A nanobody against a helical patch on a bacterial peroxidase

The site on this bacterial peroxidase posed a mixed chemical problem. One helix exposed nonpolar and aromatic side chains, while its neighbor carried arginine, lysine and aspartate. A binder had to cover the greasy surface without burying those charges unpaired. All structures and outcomes here were computed, and no affinity was measured.

Target sequence: MLAVAKDYRSATITPSEKVMLYYAEKLTTEPASIKERDIGALRKAGFSDRDIFDINQIAAYFNYVNRIADGLGVQLES

Starting nanobody: QVQLVESGGGLVQAGGSLRLSCAVSGRTSDDYDLGWFRQAPGKEREFVATILDTFPVALYADSVKGRFTISRDTAKNMVFLQMNSLKIEDTALYYCAVDTDWPGGGPDDTSGYDYWGQGTQVTVSS

In silico complex, binder last:
């Protein structure tokens, strides 16, 4: 829930960036629960449709990479 | 079907504080975002603050950041706007509005709000 807000870097995150990170977290952990109101929250935070597309694509890319690594038993470098 | 009643407005000296309340009643409706807007005489209605439902984030207009705080009491179906360090330019009719099912546009897009209250007057004197 607030794990993203408690991230070390979140102390300097703007409210709009918090909305983006909450969306990305939801897309990561509960993708089936994404609703149009989640997109609406991004719009109210000031993100354009192009921004929202980029946020979605970046989050999905990291999920793709993580699932491939986990599924093959490969440890990703951090 | 949703009804909004604002209260807490009044006359206050510059530098003072007021707390506005918005009581939300009527529908059992589930999720809603609530926004505060204001309109000064001769000006267009402007965004003040919103509290989102789906993510726990409050958003503020630049002109009120650091002075105003929006909060929600879900159990009582009420939303509050704490207004500190009030300035003469904060004088306006303050409205609460809810967005129940339209995803809406950006923060200043009033077309996304389905229901509006009648407003409560805030007057800041020198």
């Amino acid at each position: 829930m607030l794990a993203v807000a408690k991230d070390y870097r979140s102390a300097t995150i703007t409210p709009s960036e918090k909305v983006m990170l909450y969306y990305a977290e939801k897309l990561t952990t509960e993708p089936a629960s994404i609703k149009e109101r989640d997109i609406g929250a991004l719009r109210k935070a000031g993100f354009s449709d192009r921004d929202i597309f980029d946020i979605n694509q970046i989050a999905a890319y990291f999920n793709y990479v993580n699932r491939i690594a986990d599924g093959l038993g490969v440890q990703l470098e951090s | 079907q949703v009804q909004l009643v604002e209260s807490g407005g009044g006359l206050v000296q510059a530098g003072g504080s007021l707390r506005l309340s918005c009581a939300v009643s009527g529908r059992t409706s589930d999720d809603y975002d609530l926004g505060w807007f204001r309109q000064a005489p001769g000006k267009e209605r402007e965004f003040v603050a919103t509290i989102l439902d789906t993510f726990p984030v409050a958003l503020y207009a630049d002109s009120v950041k650091g002075r105003f705080t929006i909060s929600r009491d879900t159990a009582k179906n009420m939303v509050f706007l704490q207004m500190n360090s009030l300035k003469i330019e904060d004088t306006a009719l303050y409205y609460c509005a809810v967005d129940t099912d339209w995803p809406g546009g950006g923060p200043d897009d009033t077309s996304g709000y389905d229901y509006w209250g009648q407003g409560t007057q805030v007057t800041v004197s020198s």

Numbering runs sequentially along each chain, without an antibody scheme. Initially, the binder's CDR2 loop lay against target P15, V19, Y22, Y23 and A41, while binder D33 in CDR1 and D99 in CDR3 formed salt bridges with target R37 and K44. Mutations always refer to the binder. Each design was built from and compared with the best so far, called the reference, beginning with this nanobody.

The first design combined F55N in CDR2 with G104N in CDR3. Seemingly, its predicted affinity was far lower than the reference's, and it could not be placed reliably on the target. Binder F55 had covered target V19, Y22, Y23, D38 and A41, whereas G104 only grazed target R43. Replacing a broad aromatic ring with a small polar amide was the likelier cause.

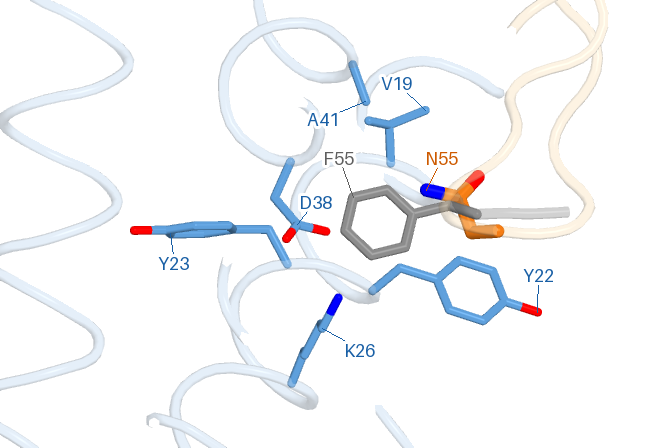
F55N near target V19, Y22, Y23, D38 and A41, with the old side chain gray, the new one orange and target residues blue. Only one of the repeated predictions is pictured each time, with dashes for its possible hydrogen bonds; only those that persist from model to model count as bonds in the text.

The status of T54S with V57I, both in CDR2, was improved predicted affinity. Serine kept threonine's hydrogen bond to target D38, packed against that residue and added a hydrogen bond to the backbone of target R37. Isoleucine covered the same target residues as valine: P15, K18, V19 and Y22. Shedding a methyl group may have let the hydroxyl settle closer, although neither mutation was tested alone. This became the reference.

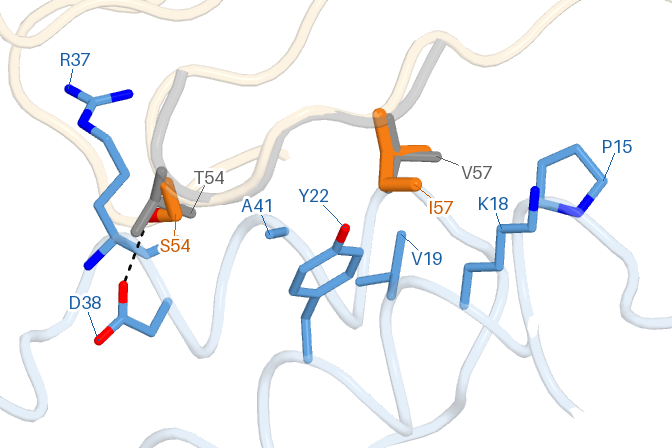
T54S and V57I beside target P15, V19, Y22, R37 and D38.

My read on G105S with Y113G, both in CDR3, was a probable loss in predicted affinity. Binder Y113 had rested against target K44, which glycine did not reach, and position 105 remained marginal. Binder D99 also lost its bonds to target R37. The tyrosine may have supported the loop as well as the lysine.

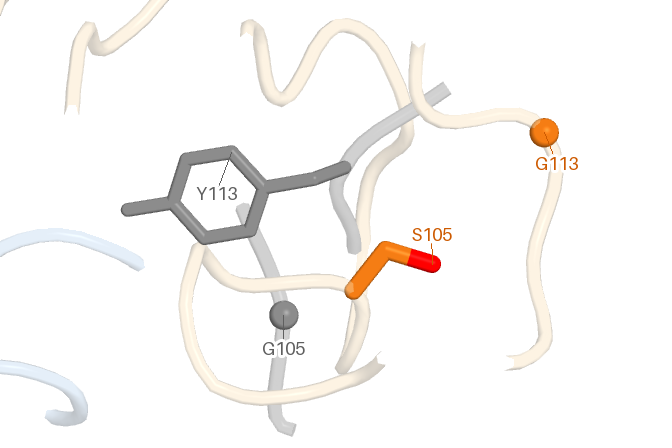
G105S and Y113G, with the old binder laid onto the new pose and no target residue near enough to draw.

The modelled outcome of D31V in CDR1 with I57L was a strongly destabilized complex, with no dependable pose. Binder D31 had only skirted target K35 and R37, but I57 had lain across target P15, K18, V19 and Y22. Leucine branches farther from the backbone and may have fitted poorly there, though the lost charge could also have mattered.

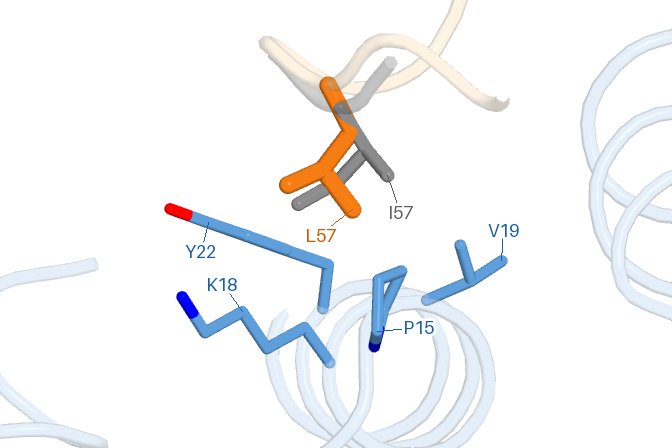
I57L beside target P15, K18, V19 and Y22.

The affinity of the design with A58M in CDR2 and G106R in CDR3 was estimated to be far below the reference's, and its pose was uncertain. The original residues had merely brushed target P15 and R43, respectively, so lost contacts explained little. Either larger side chain might have disturbed its loop.

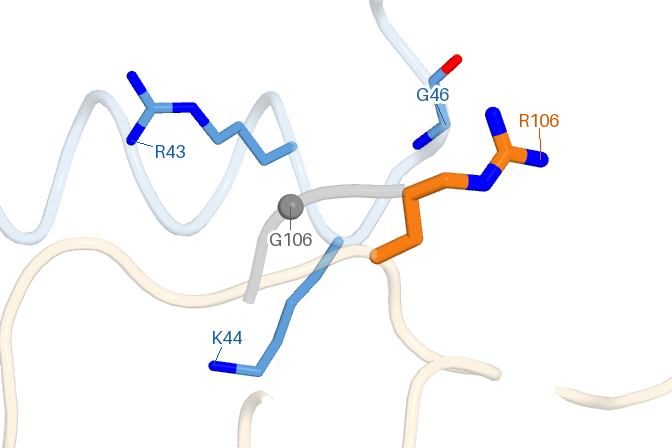
G106R near target R43, K44 and G46, with the variant laid onto the earlier design's pose.

With D31T and the CDR3 mutation D109A, predicted affinity seemed about the same. Binder position 31 stayed at the fringe of target R37, and 109 had no lasting contact before or after. Neither acid appeared essential, even though binder D99 lost its salt bridge to target R37. The reference stood.

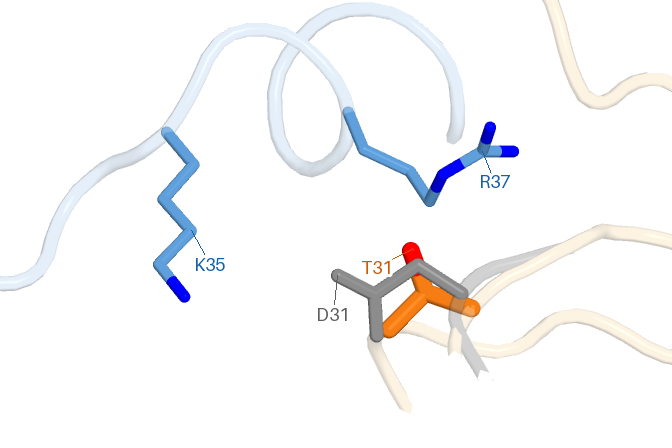
D31T near target K35 and R37.

For L52V in CDR2 with Y113H, predicted affinity was sharply diminished, and no trustworthy pose emerged. Binder L52 had nestled against target V19, A41 and K44, and Y113 had also touched that lysine. A shorter aliphatic side chain and a smaller, more polar ring could each have weakened this packing.

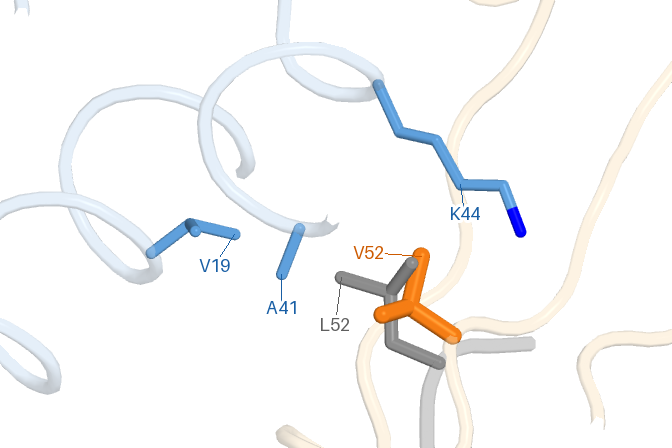
L52V beside target V19, A41 and K44.

I read P107A, in CDR3, as a probable gain in predicted affinity. In the reference, the proline made no consistent contact. Alanine packed against target K44 and formed a backbone-to-backbone hydrogen bond with it. Unlike proline, alanine has a backbone NH to donate, and its small side chain plausibly allowed a close approach. This design became the reference, despite losing the contact between binder L59 and target A45.

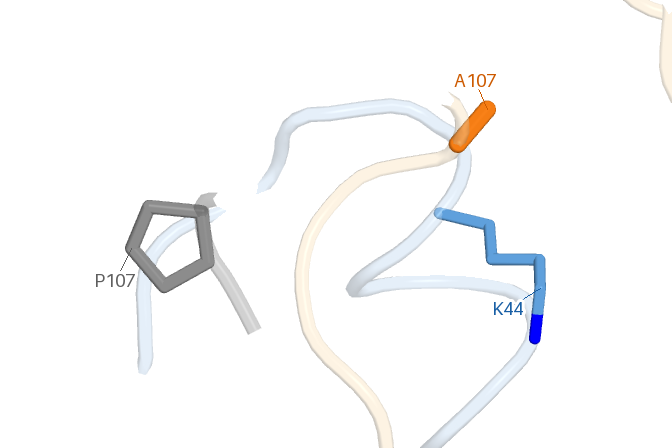
P107A beside target K44, with the old binder laid onto the new pose.

G105Y with A107W was predicted to destabilize the complex severely, leaving no credible pose. Binder G105 had sat at the edge of target R43 and K44, and A107 had bonded to the K44 backbone. Large aromatic groups probably crowded a stretch of loop that ran close to the helix.

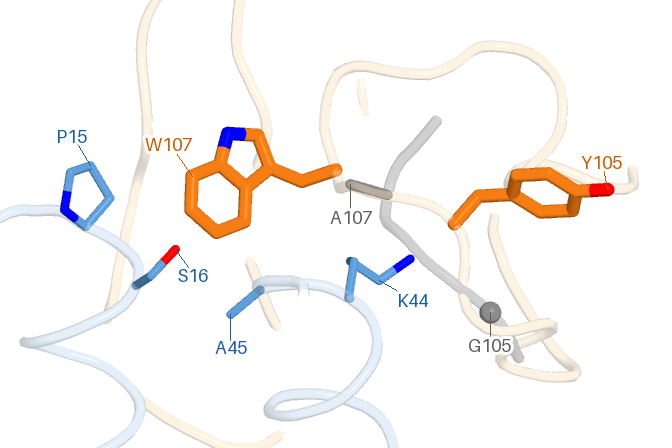
G105Y and A107W near target P15, S16, K44 and A45.

The estimated affinity with S54W and F55M was lower than the reference's. Tryptophan lay against target R37 and D38 but lacked serine's hydrogen bonds. Methionine retained target V19, Y22 and A41 while losing Y23 and D38. Both changes gave up interactions, so either could have contributed.

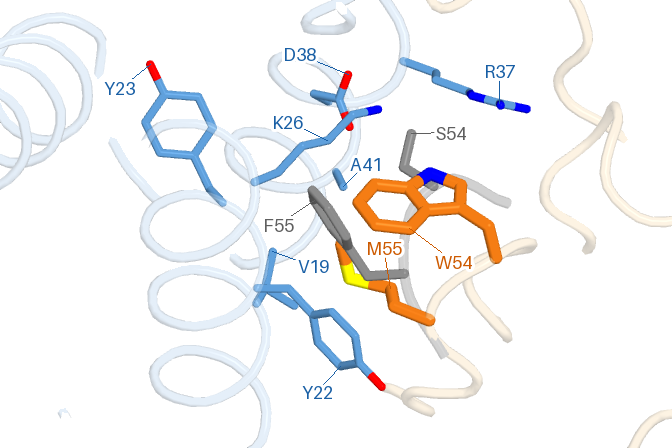
S54W and F55M beside target V19, Y22, Y23, R37, D38 and A41.

The design pairing G104D with A107W appeared to have far lower predicted affinity. The aspartate made no persistent contact. Tryptophan reached target P15 and K44 but lost the backbone hydrogen bond, while binder D33 and L52 stopped packing against target K44, and binder I57 left target P15. The bulky ring may have pried its neighbors away.

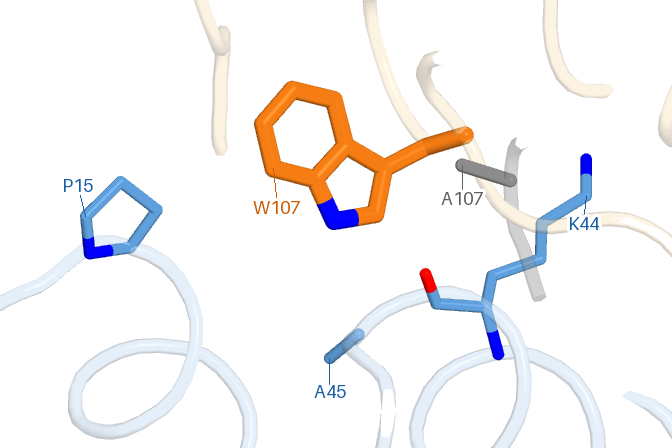
A107W near target P15, K44 and A45.

T100I in CDR3 with G104D roughly retained the reference's predicted affinity and was not adopted. Binder position 100 bonded to target R37 through its backbone, which isoleucine could do equally well, and 104 remained peripheral to target R43. This tolerance of G104D pointed toward A107W as the trouble in the preceding design.

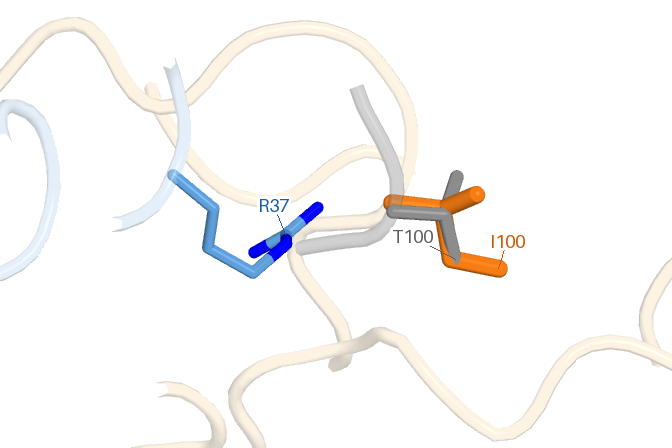
T100I beside target R37.

My reading of L52N alone was a large loss in predicted affinity. Leucine had packed against target A41 and K44, whereas asparagine scarcely reached A41. Binder S54 also lost its hydrogen bond to the target D38 backbone. Binder D31 and D53 gained salt bridges to target R37 as D33 lost its own, but this did not compensate. A polar amide apparently could not replace hydrocarbon against an alanine methyl and a lysine's aliphatic stem.

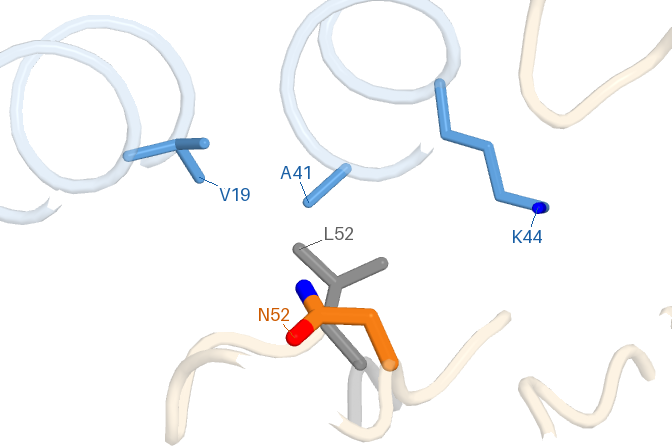
L52N beside target V19, A41 and K44.

The computed outcome of D31L with L52F was a much less stable complex. Position 31 lost a backbone hydrogen bond to target R37. Phenylalanine touched target V19, A41 and K44, yet binder S54 lost its bonds to the target backbone and binder L59 lost target K44. The ring may have been too large, suggesting that position 52 depended on shape as well as hydrophobicity.

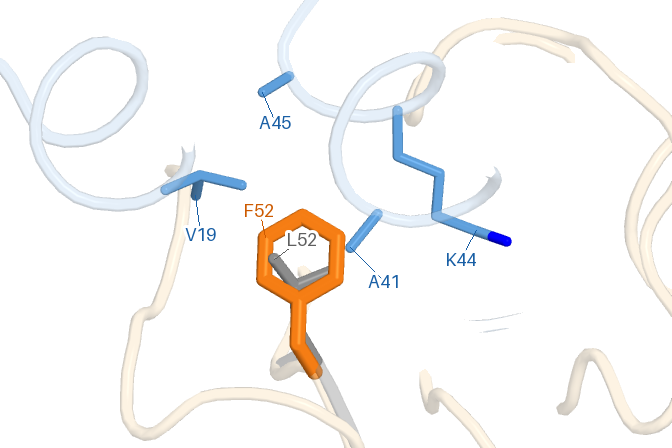
L52F beside target V19, A41, K44 and A45.

For I57N with G105T, affinity was estimated to be far below the reference's, with no reliable placement. Asparagine put a polar group where isoleucine had covered target P15, K18, V19 and Y22, and threonine added bulk near target R43 and K44. Either was a plausible liability.

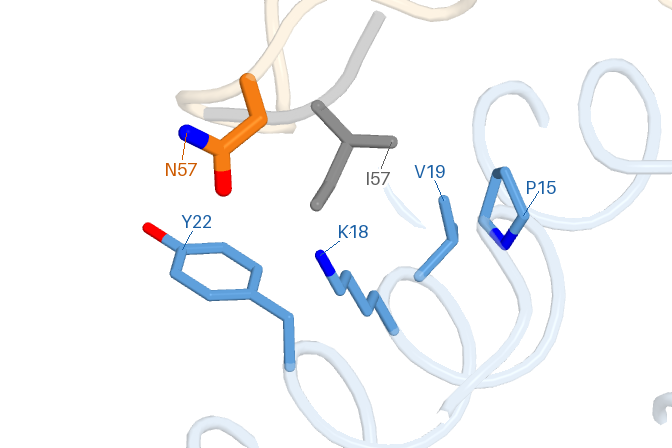
I57N beside target P15, K18, V19 and Y22.

With D53E in CDR2 and I57V, predicted affinity was seemingly higher. Binder D53 had simply leaned on target R37, while the longer glutamate also formed a salt bridge. Valine, the starting residue, kept target P15, V19 and Y22 but lost K18. Elsewhere, binder D31 paired with target R37, binder W102 met target G40, and binder G105 bonded to the target K44 backbone. Binder D33, D99 and T100 gave up bonds to target R37. Glutamate's reach was a reasonable explanation, though it was not isolated. Both mutations entered the reference.

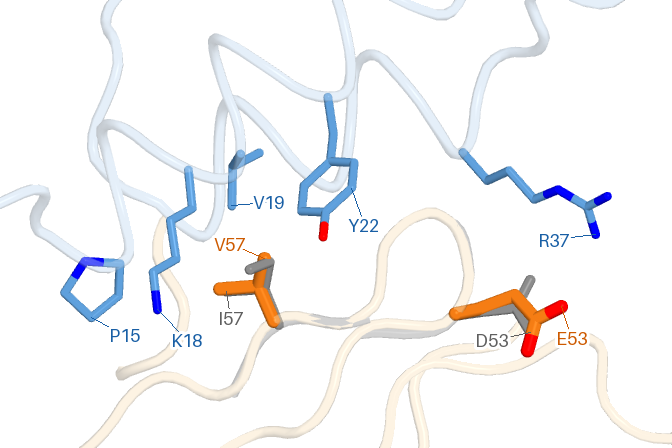
D53E and I57V beside target P15, V19, Y22 and R37.

W102G, in CDR3, retained about the same predicted affinity. The tryptophan's packing on target R37 and G40 largely vanished, as did the bond from binder G105 to target K44. However, binder D31, D33 and D99 gained bonds to target R37, perhaps offsetting the loss. The reference kept its tryptophan.

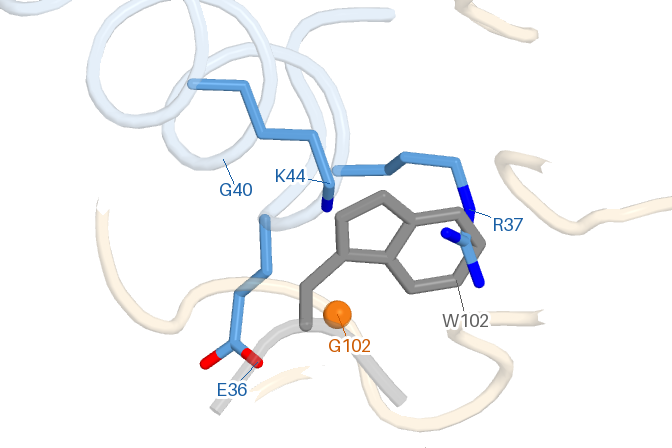
W102G near target E36, R37, G40 and K44.

I read W102G with G106R as probably making no real difference to predicted affinity, and the reference stood. Losing the ring again coincided with new polar contacts to target R37, while the arginine only skimmed target R43, K44 and G46. Its tolerance here cast suspicion on A58M in the earlier pairing, although the background had changed.

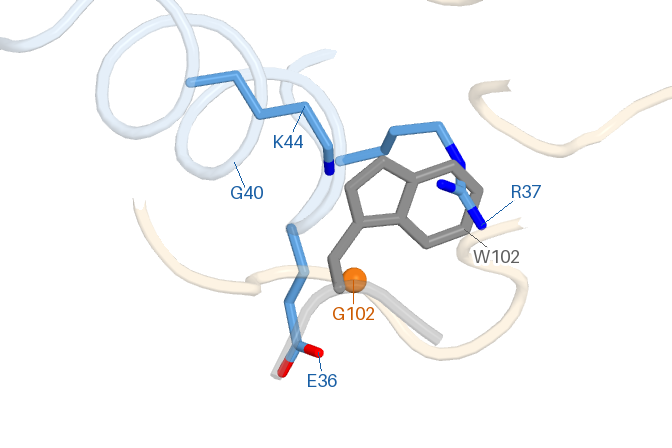
W102G near target E36, R37, G40 and K44 in the design also carrying G106R.

The best design overall carried D53E, T54S and P107A, with position 57 back at valine. Its interface was modelled with confidence, and its predicted affinity was far above that of the starting nanobody.

Final nanobody: QVQLVESGGGLVQAGGSLRLSCAVSGRTSDDYDLGWFRQAPGKEREFVATILESFPVALYADSVKGRFTISRDTAKNMVFLQMNSLKIEDTALYYCAVDTDWPGGGADDTSGYDYWGQGTQVTVSS

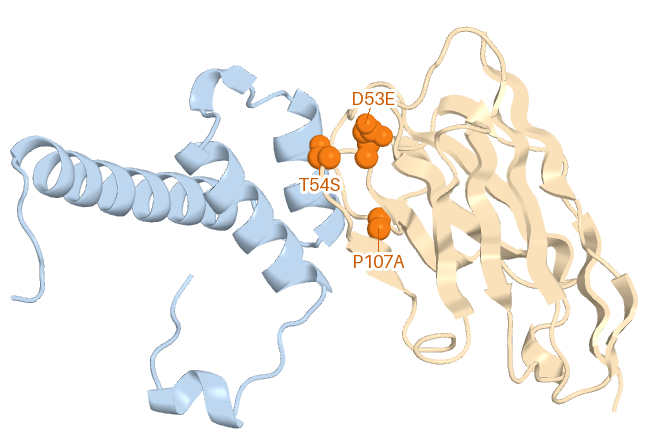
The final complex, with the target pale blue, the binder pale orange and the side chains at D53E, T54S and P107A as orange spheres.

For this target, the predictions favored a nonpolar CDR2 surface over target P15, V19, Y22, Y23 and A41: leucine at binder 52, phenylalanine at 55, and valine or isoleucine at 57, supported by P56 and L59. Beside it, they favored a small hydroxyl at binder 54 for target D38 and the nearby backbone, and glutamate at 53 for target R37. Target K44 was held by salt bridges from binder D33 and D99, packing from Y113, and backbone bonds from the small G105 and A107. Binder positions 100, 102, 104, 106 and 109 tolerated at least some change. The predictions argued against a polar residue at binder 52 and, less directly because those mutations came in pairs, against resizing 52, placing polar groups at 55 or 57, removing the tyrosine at 113, or adding bulk at 54, 105 or 107.